Tuning a minibinder against an ATPase, one mutation at a time

The surface that this minibinder covers on its target, an ATPase from Enterobacteriaceae, spans helices, strands and loops, and mixes charged side chains with nonpolar patches. The binder has 78 residues and meets this surface mainly through its second and third helices.

Target sequence: MRYYERRCGIDYRLRTLTQAHLWLSPLNNDTREQMDKLWLALAGAPRAAGPTLEINHRELPTLGVENQTLAASFATLCVDARSQHDYIALSRLFHTVMLFDVPVMTAQLESEARRFIALVDEFYERHVKLVVSAAVPLYDIYQGERLKFEFQRCLSRLQEMQSEEYLKRPHMP

Starting binder: GGRELARELRGEVRRAERELVREFRRKGLDVEEVEAIFRVLLQAAAAAIASDAAPRRVEELRRELRFFYRKFRRRLAQ

Co-folded model of the target and the binder:
């Protein structure tokens, strides 16, 4: 049972991610439905009200936790005062992270955009699989002034993170 | 779906922000974090209204509002 389930779970998760759009926009009912379908396929159970985790002695509310899959909002991960240490901790705990409700990151959200870049960097280093729901397409998400160069590097990493080659890499907890 | 619930949520978000900003200023605390959180919550509520989001989605947003409201209230109690 465990042997079969582990192999089937790994194969199914990889197949699901390689066949899906991993950056979903705009933020409407269709995108929400697609995110919930991906959650079910990745987590193995319908998304229920998420627990509040404790990460580095601070509360982190979630939109769901199941089968090493985290659902969390941009407000929680990038607007709330989080540090690189929190992203490292999350990258060790979760194989897959579904990040919900990423807004257009204007000049009013430069600190939040910097945290988003840090989140992507840490997830990339540990081969975390990232699925995002966002207000606009990937190449339009950053519209600030101070991070244009840094965000171009972040975009490149996000594109690589959507590739089959990246998705095949094992998570490094 | 949940458009009327989303409008109620938007009102709740606005009221919570006004209260917290007022209290933070009264205590000489920096309002930047409050304003950043509530900017994003208002955008999410607006999107929920526009899309006639399901009631379950509106309730998820309300849980996030309650979490951040409690967090900022705890800071005011310090």
């Amino acid at each position: 049972m465990r042997y079969y389930e582990r192999r089937c779970g790994i194969d199914y998760r990889l197949r699901t991610l390689t066949q899906a759009h991993l950056w979903l926009s705009p933020l409407n009912n269709d995108t929400r439905e697609q995110m919930d379908k991906l959650w079910l396929a990745l987590a193995g159970a319908p998304r229920a009200a998420g627990p509040t985790l404790e990460i580095n002695h601070r509360e982190l509310p979630t939109l769901g936790v199941e089968n090493q899959t985290l659902a969390a909002s941009f407000a929680t991960l990038c607007v709330d005062a989080r540090s690189q240490h929190d992203y490292i901790a999350l990258s060790r705990l979760f194989h897959t992270v579904m990040l919900f409700d990423v807004p257009v990151m204007t000049a009013q959200l430069e600190s939040e955009a910097r945290r988003f870049i840090a989140l992507v960097d840490e997830f990339y280093e540990r081969h975390v699989k990232l699925v995002v729901s966002a207000a606009v397409p990937l190449y339009d998400i950053y519209q600030g002034e101070r991070l244009k160069f840094e965000f171009q590097r972040c975009l490149s990493r996000l594109q690589e993170m959507q590739s089959e080659e990246y998705l095949k890499r094992p998570h490094m907890p | 779906g949940g458009r009327e619930l989303a409008r109620e949520l938007r009102g709740e978000v606005r009221r919570a922000e006004r209260e917290l900003v007022r209290e933070f200023r009264r205590k000489g605390l920096d309002v930047e974090e409050v304003e950043a959180i509530f900017r994003v919550l208002l955008q999410a509520a607006a999107a929920a209204i526009a899309s006639d989001a399901a009631p379950r989605r509106v309730e998820e947003l309300r849980r996030e509002l309650r979490f951040f409201y409690r967090k900022f209230r705890r800071r005011l109690a310090q």

Every structure and binding effect described here is computed, not measured. Each mutant is compared with the parent sequence, meaning the best design so far, and a mutation is carried forward only if it improves on that parent.

We begin with E33Q in the binder's second helix, where E33 holds its negative charge close to that of target D80. Think of E33Q as a large predicted upgrade to binding. The glutamine only grazes target V79, D80, A81 and R115, so the gain probably comes from relieving charge repulsion. E33Q joins the parent sequence.

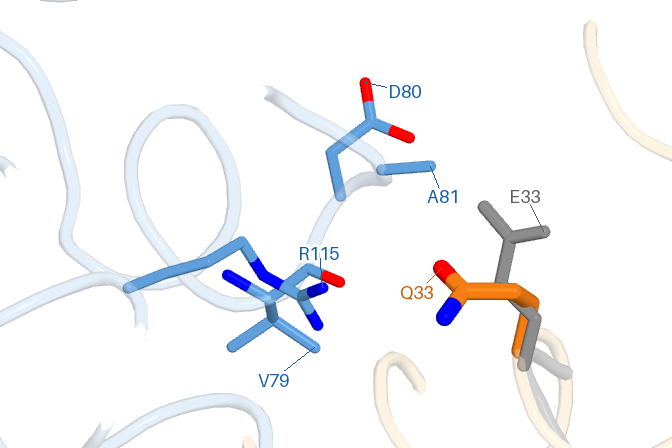
E33Q, with the old side chain in gray, the new one in orange and target V79, D80, A81 and R115 in blue. Throughout, dashed lines are the polar contacts of just the one model drawn; some don't hold up in repeat predictions, and the text doesn't count them.

S51A alters a second-helix serine that rests against target N28 and makes a backbone hydrogen bond to target N29. By prediction, this mutant should bind about as well as the parent sequence. The N28 contact and a few others go, but alanine keeps the backbone bond, which suggests that the hydroxyl adds little.

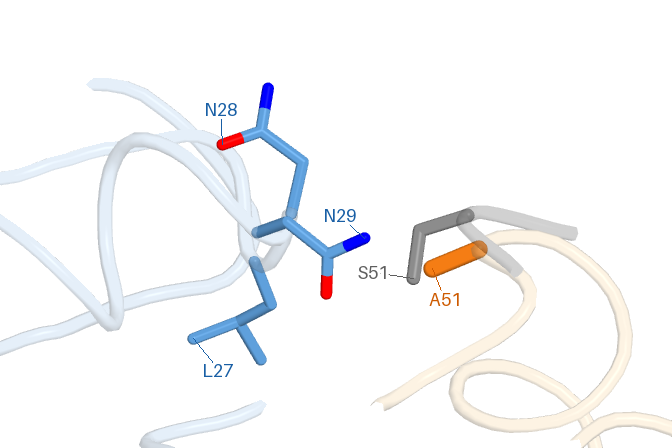
S51A beside target L27, N28 and N29.

F67M replaces a third-helix ring that lies on target strand residues E59 and P61. Set against the parent sequence, the computed result is worse. Methionine keeps P61 but loses E59, and a flexible chain probably covers this surface less well than a flat ring.

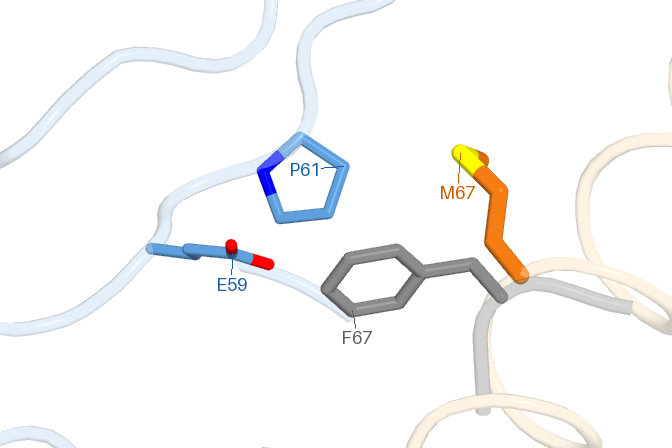
F67M with target E59 and P61.

A36Y puts a tyrosine in the second helix, where alanine lightly brushes target V79 and E112. My guess from the modelling is that A36Y greatly weakens binding. The mutant cannot be placed reliably on the target, so there are no contacts to interpret. The ring may simply lack room.

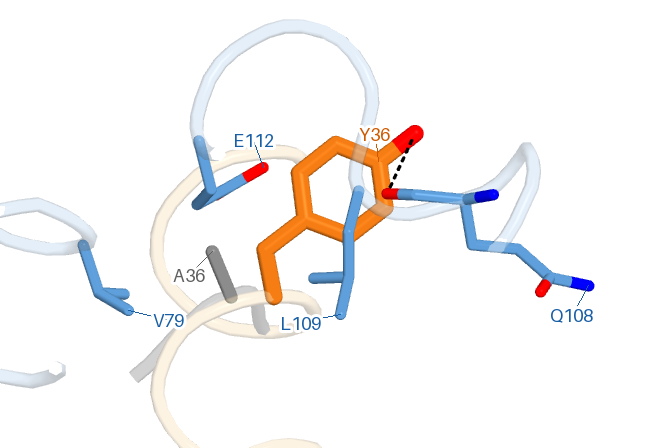
A36Y among target V79, Q108, L109 and E112.

E64W changes a third-helix glutamate that hydrogen bonds to target S73 and sits near the like-charged target D101. Predicted binding falls far behind that of the parent sequence. Tryptophan touches target P61, T62, L63, S73 and T76, but the hydrogen bond is gone. The wider contact apparently cannot pay for fitting a bulky ring in place of a polar partner.

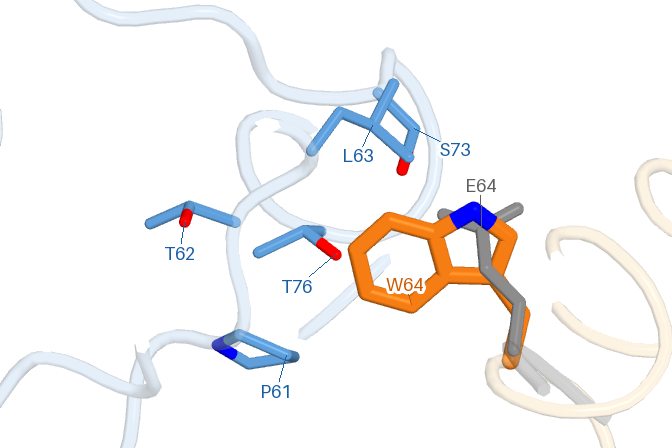
E64W with target P61, T62, L63, S73 and T76.

One turn away, E60L swaps a glutamate that forms salt bridges with target R32 and R47 and leans on target L63. Think of E60L as a severe downgrade to modelled binding. No dependable bound arrangement emerges. Leucine cannot balance the arginines' charge, so those salt bridges are probably an anchor.

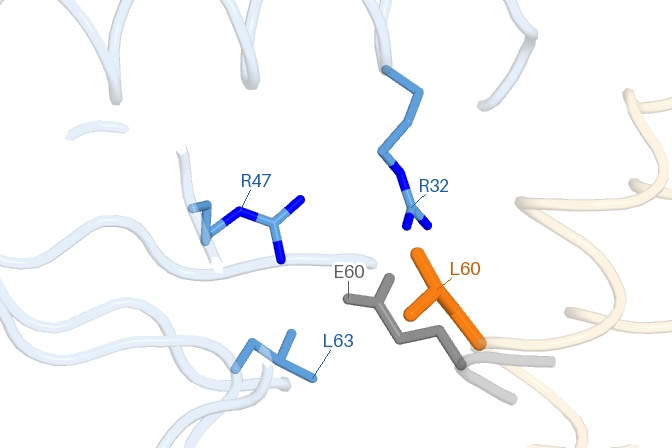
E60L near target R32, R47 and L63.

F67W returns to the binder phenylalanine lying over target E59 and P61. This mutant is expected to bind more tightly than the parent sequence. Tryptophan has the same partners, so the contacts alone do not explain the gain, though its broader ring may cover them more fully. F67W is carried forward with E33Q.

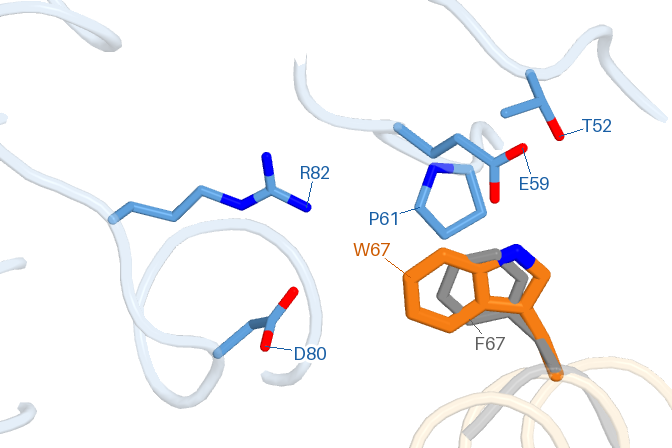
F67W with target T52, E59, P61, D80 and R82.

R39Q shortens a second-helix arginine that lies against target loop residue Q108. The prediction comes back far worse than for the parent sequence. Glutamine contacts target L109 instead, and binder V40 loses its hold on target V79. The long arginine may help to seat this whole stretch of helix.

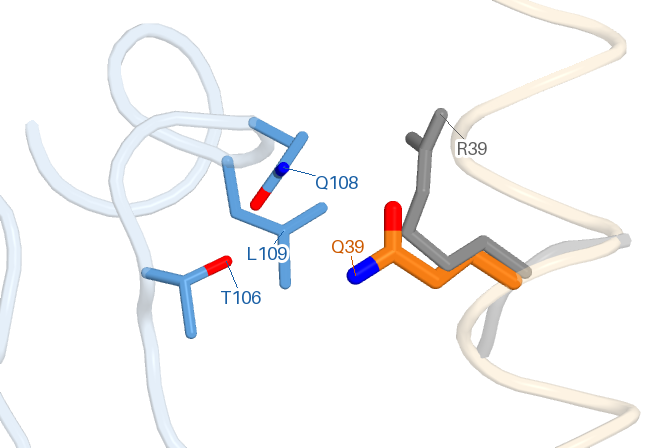
R39Q beside target T106, Q108 and L109.

F68I exchanges a third-helix ring nestled against target A75 and D80 for a branched side chain. My reading of the prediction is that F68I sharply weakens binding. Isoleucine finds no lasting contact with the target, although binder V40 picks up target L109. Being hydrophobic seems insufficient here without the ring's reach and shape.

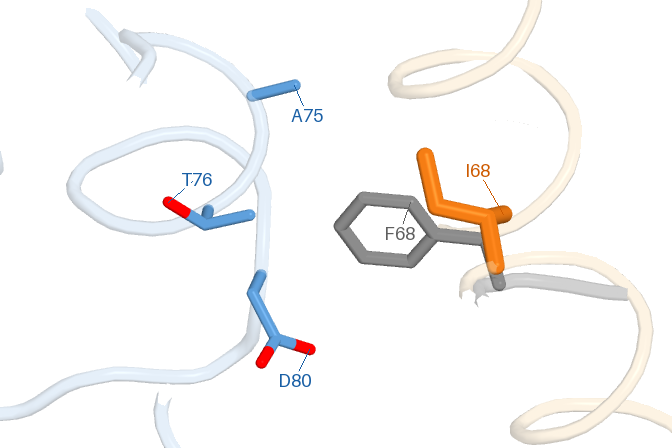
F68I with target A75, T76 and D80.

A47T enlarges a second-helix alanine that only just reaches target loop residue L27. Modelled binding surpasses that of the parent sequence. Threonine settles against L27, plausibly filling a small gap. Elsewhere, binder A54 gains a backbone hydrogen bond to target N29, while binder R56 loses its bond to the backbone of target R47. A47T joins E33Q and F67W in the parent sequence.

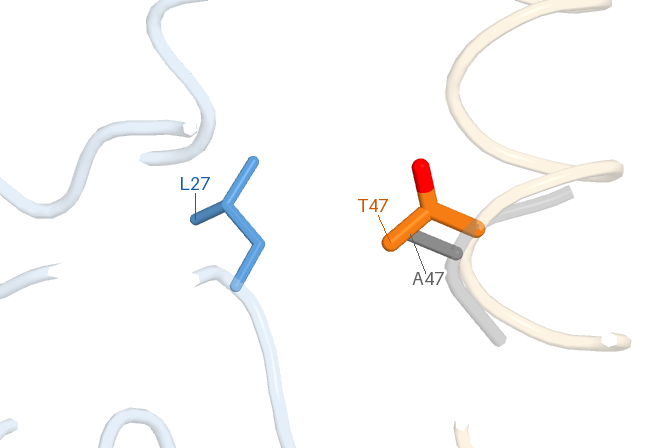
A47T next to target L27.

E64Q removes the charge from the binder glutamate that hydrogen bonds to target S73. Think of E64Q as neutral for predicted binding. Glutamine preserves the bond and adds contact with target L63, suggesting that size and hydrogen bonding matter more here than charge. The parent sequence keeps E64.

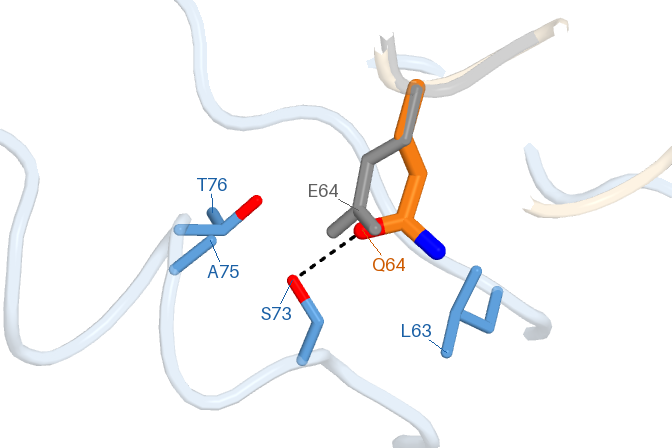
E64Q with target L63, S73, A75 and T76.

Q33A trims the binder glutamine introduced earlier, which skims target V79, D80, A81 and R115. The mutant should, by computation, bind about as well as the parent sequence. Alanine makes no persistent contact, supporting the idea that the earlier gain comes from removing a negative charge. Q33 stays.

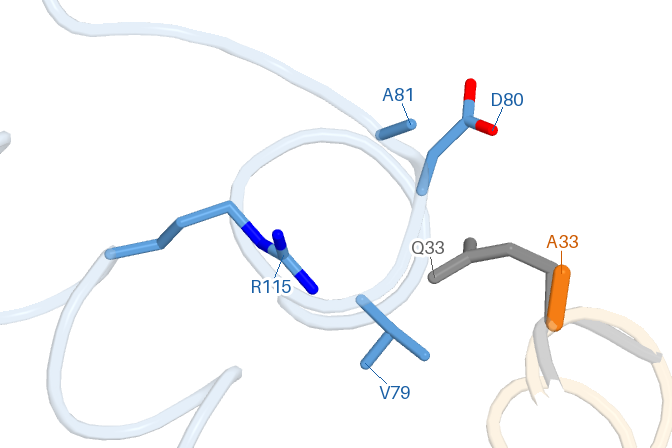
Q33A near target V79, D80, A81 and R115.

S51A now comes up in the updated parent sequence, where the serine still meets target N28 and bonds through its backbone to target N29. The computed comparison reads as roughly equivalent. Again the N28 contact goes while the backbone bond survives, as it needs no hydroxyl. S51 is retained.

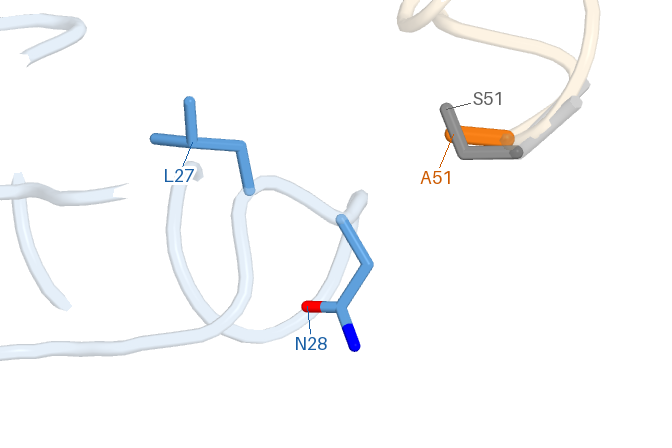
S51A with target L27 and N28.

I37V shortens a second-helix isoleucine that presses on target V79 and D80. My guess from the model is that binding is essentially unchanged. Valine keeps only V79, and binder E60 parts from target L63, but binder R39 gains a hydrogen bond to the backbone of target Q108, and binder W67 bonds to target E59 and touches D80. These shifts may cancel out, and I37 remains.

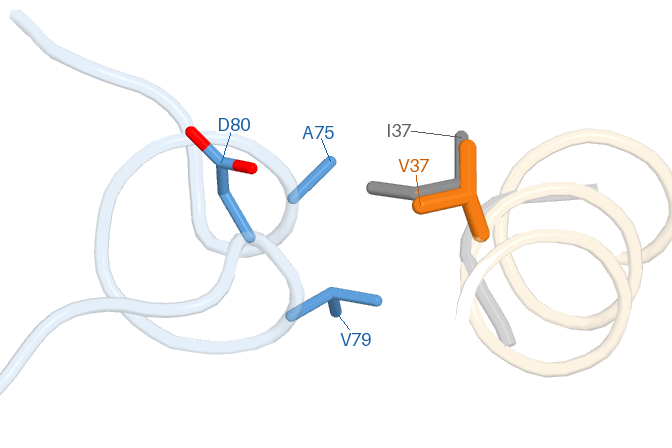
I37V beside target A75, V79 and D80.

E64Y places a tyrosine where the binder's glutamate hydrogen bonds to target S73. Predicted binding trails that of the parent sequence. Tyrosine contacts target P61 and L63 and bonds to both the side chain and backbone of S73, yet binder I37 loses target D80 and binder E60 loses L63. As with tryptophan, a large ring here probably disturbs the surrounding fit.

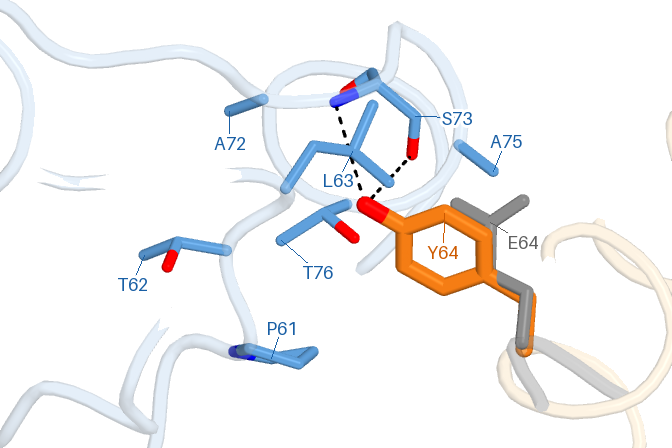
E64Y among target P61, T62, L63, A72, S73, A75 and T76.

E17R reverses a charge in the binder's first helix, at a position with no regular target contact. Think of E17R as making no real difference to expected binding. Arginine does not engage the target either, which is the likely reason, and the mutation is left behind.

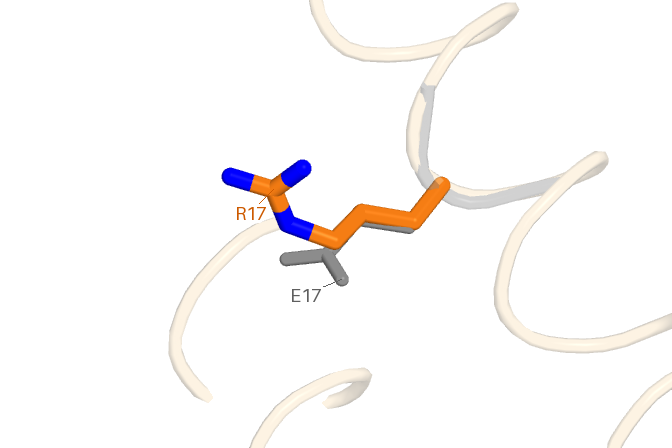
E17R, with no target residue close enough to be drawn.

A53G removes a methyl group from the loop between the binder's second and third helices, where alanine lightly touches target N29. This mutant is predicted to bind less tightly than the parent sequence. Glycine still brushes N29, but binder A54 loses its backbone bond to that residue and binder E60 loses target L63, although binder R56 regains its bond to the backbone of target R47. Glycine's flexibility may loosen the loop.

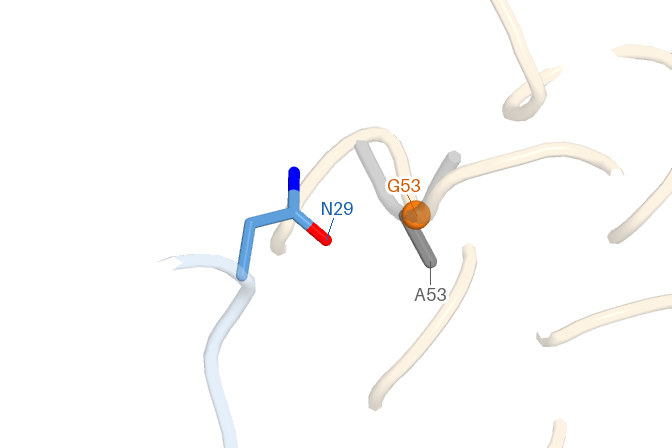
A53G next to target N29.

The best design overall is E33Q+A47T+F67W, which has a confidently modelled interface and is predicted to bind far better than the starting binder.

Final sequence: GGRELARELRGEVRRAERELVREFRRKGLDVEQVEAIFRVLLQAAATAIASDAAPRRVEELRRELRWFYRKFRRRLAQ

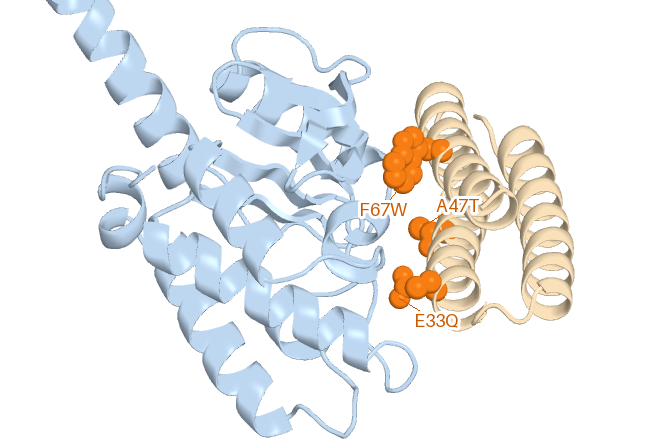
The final complex, with the target in pale blue, the binder in pale orange and the side chains that differ from the start as orange spheres.

On the binder's third helix, the predictions favor a glutamate at 60 to pair with target R32 and R47, and a modest hydrogen-bonding side chain at 64, glutamate or glutamine, for target S73. They also favor aromatic rings, with tryptophan at 67 over target E59 and P61 and phenylalanine at 68 against target A75 and D80. Binder R56, R57, K71 and R74 form modelled salt bridges with target D36, D101, D80 and E59 respectively, though no mutant tests their worth.

On the second helix, the predictions favor an uncharged residue at 33, isoleucine or valine at 37 against target V79, arginine at 39 along target Q108, and threonine at 47 against target L27. The binder's backbone from 51 to 54 supplies hydrogen bonds to target N29. The changes to avoid, by these predictions, are a negative charge at 33, large rings at 36 or 64, glycine at 53, and giving up the arginine at 39, the glutamate at 60 or the rings at 67 and 68.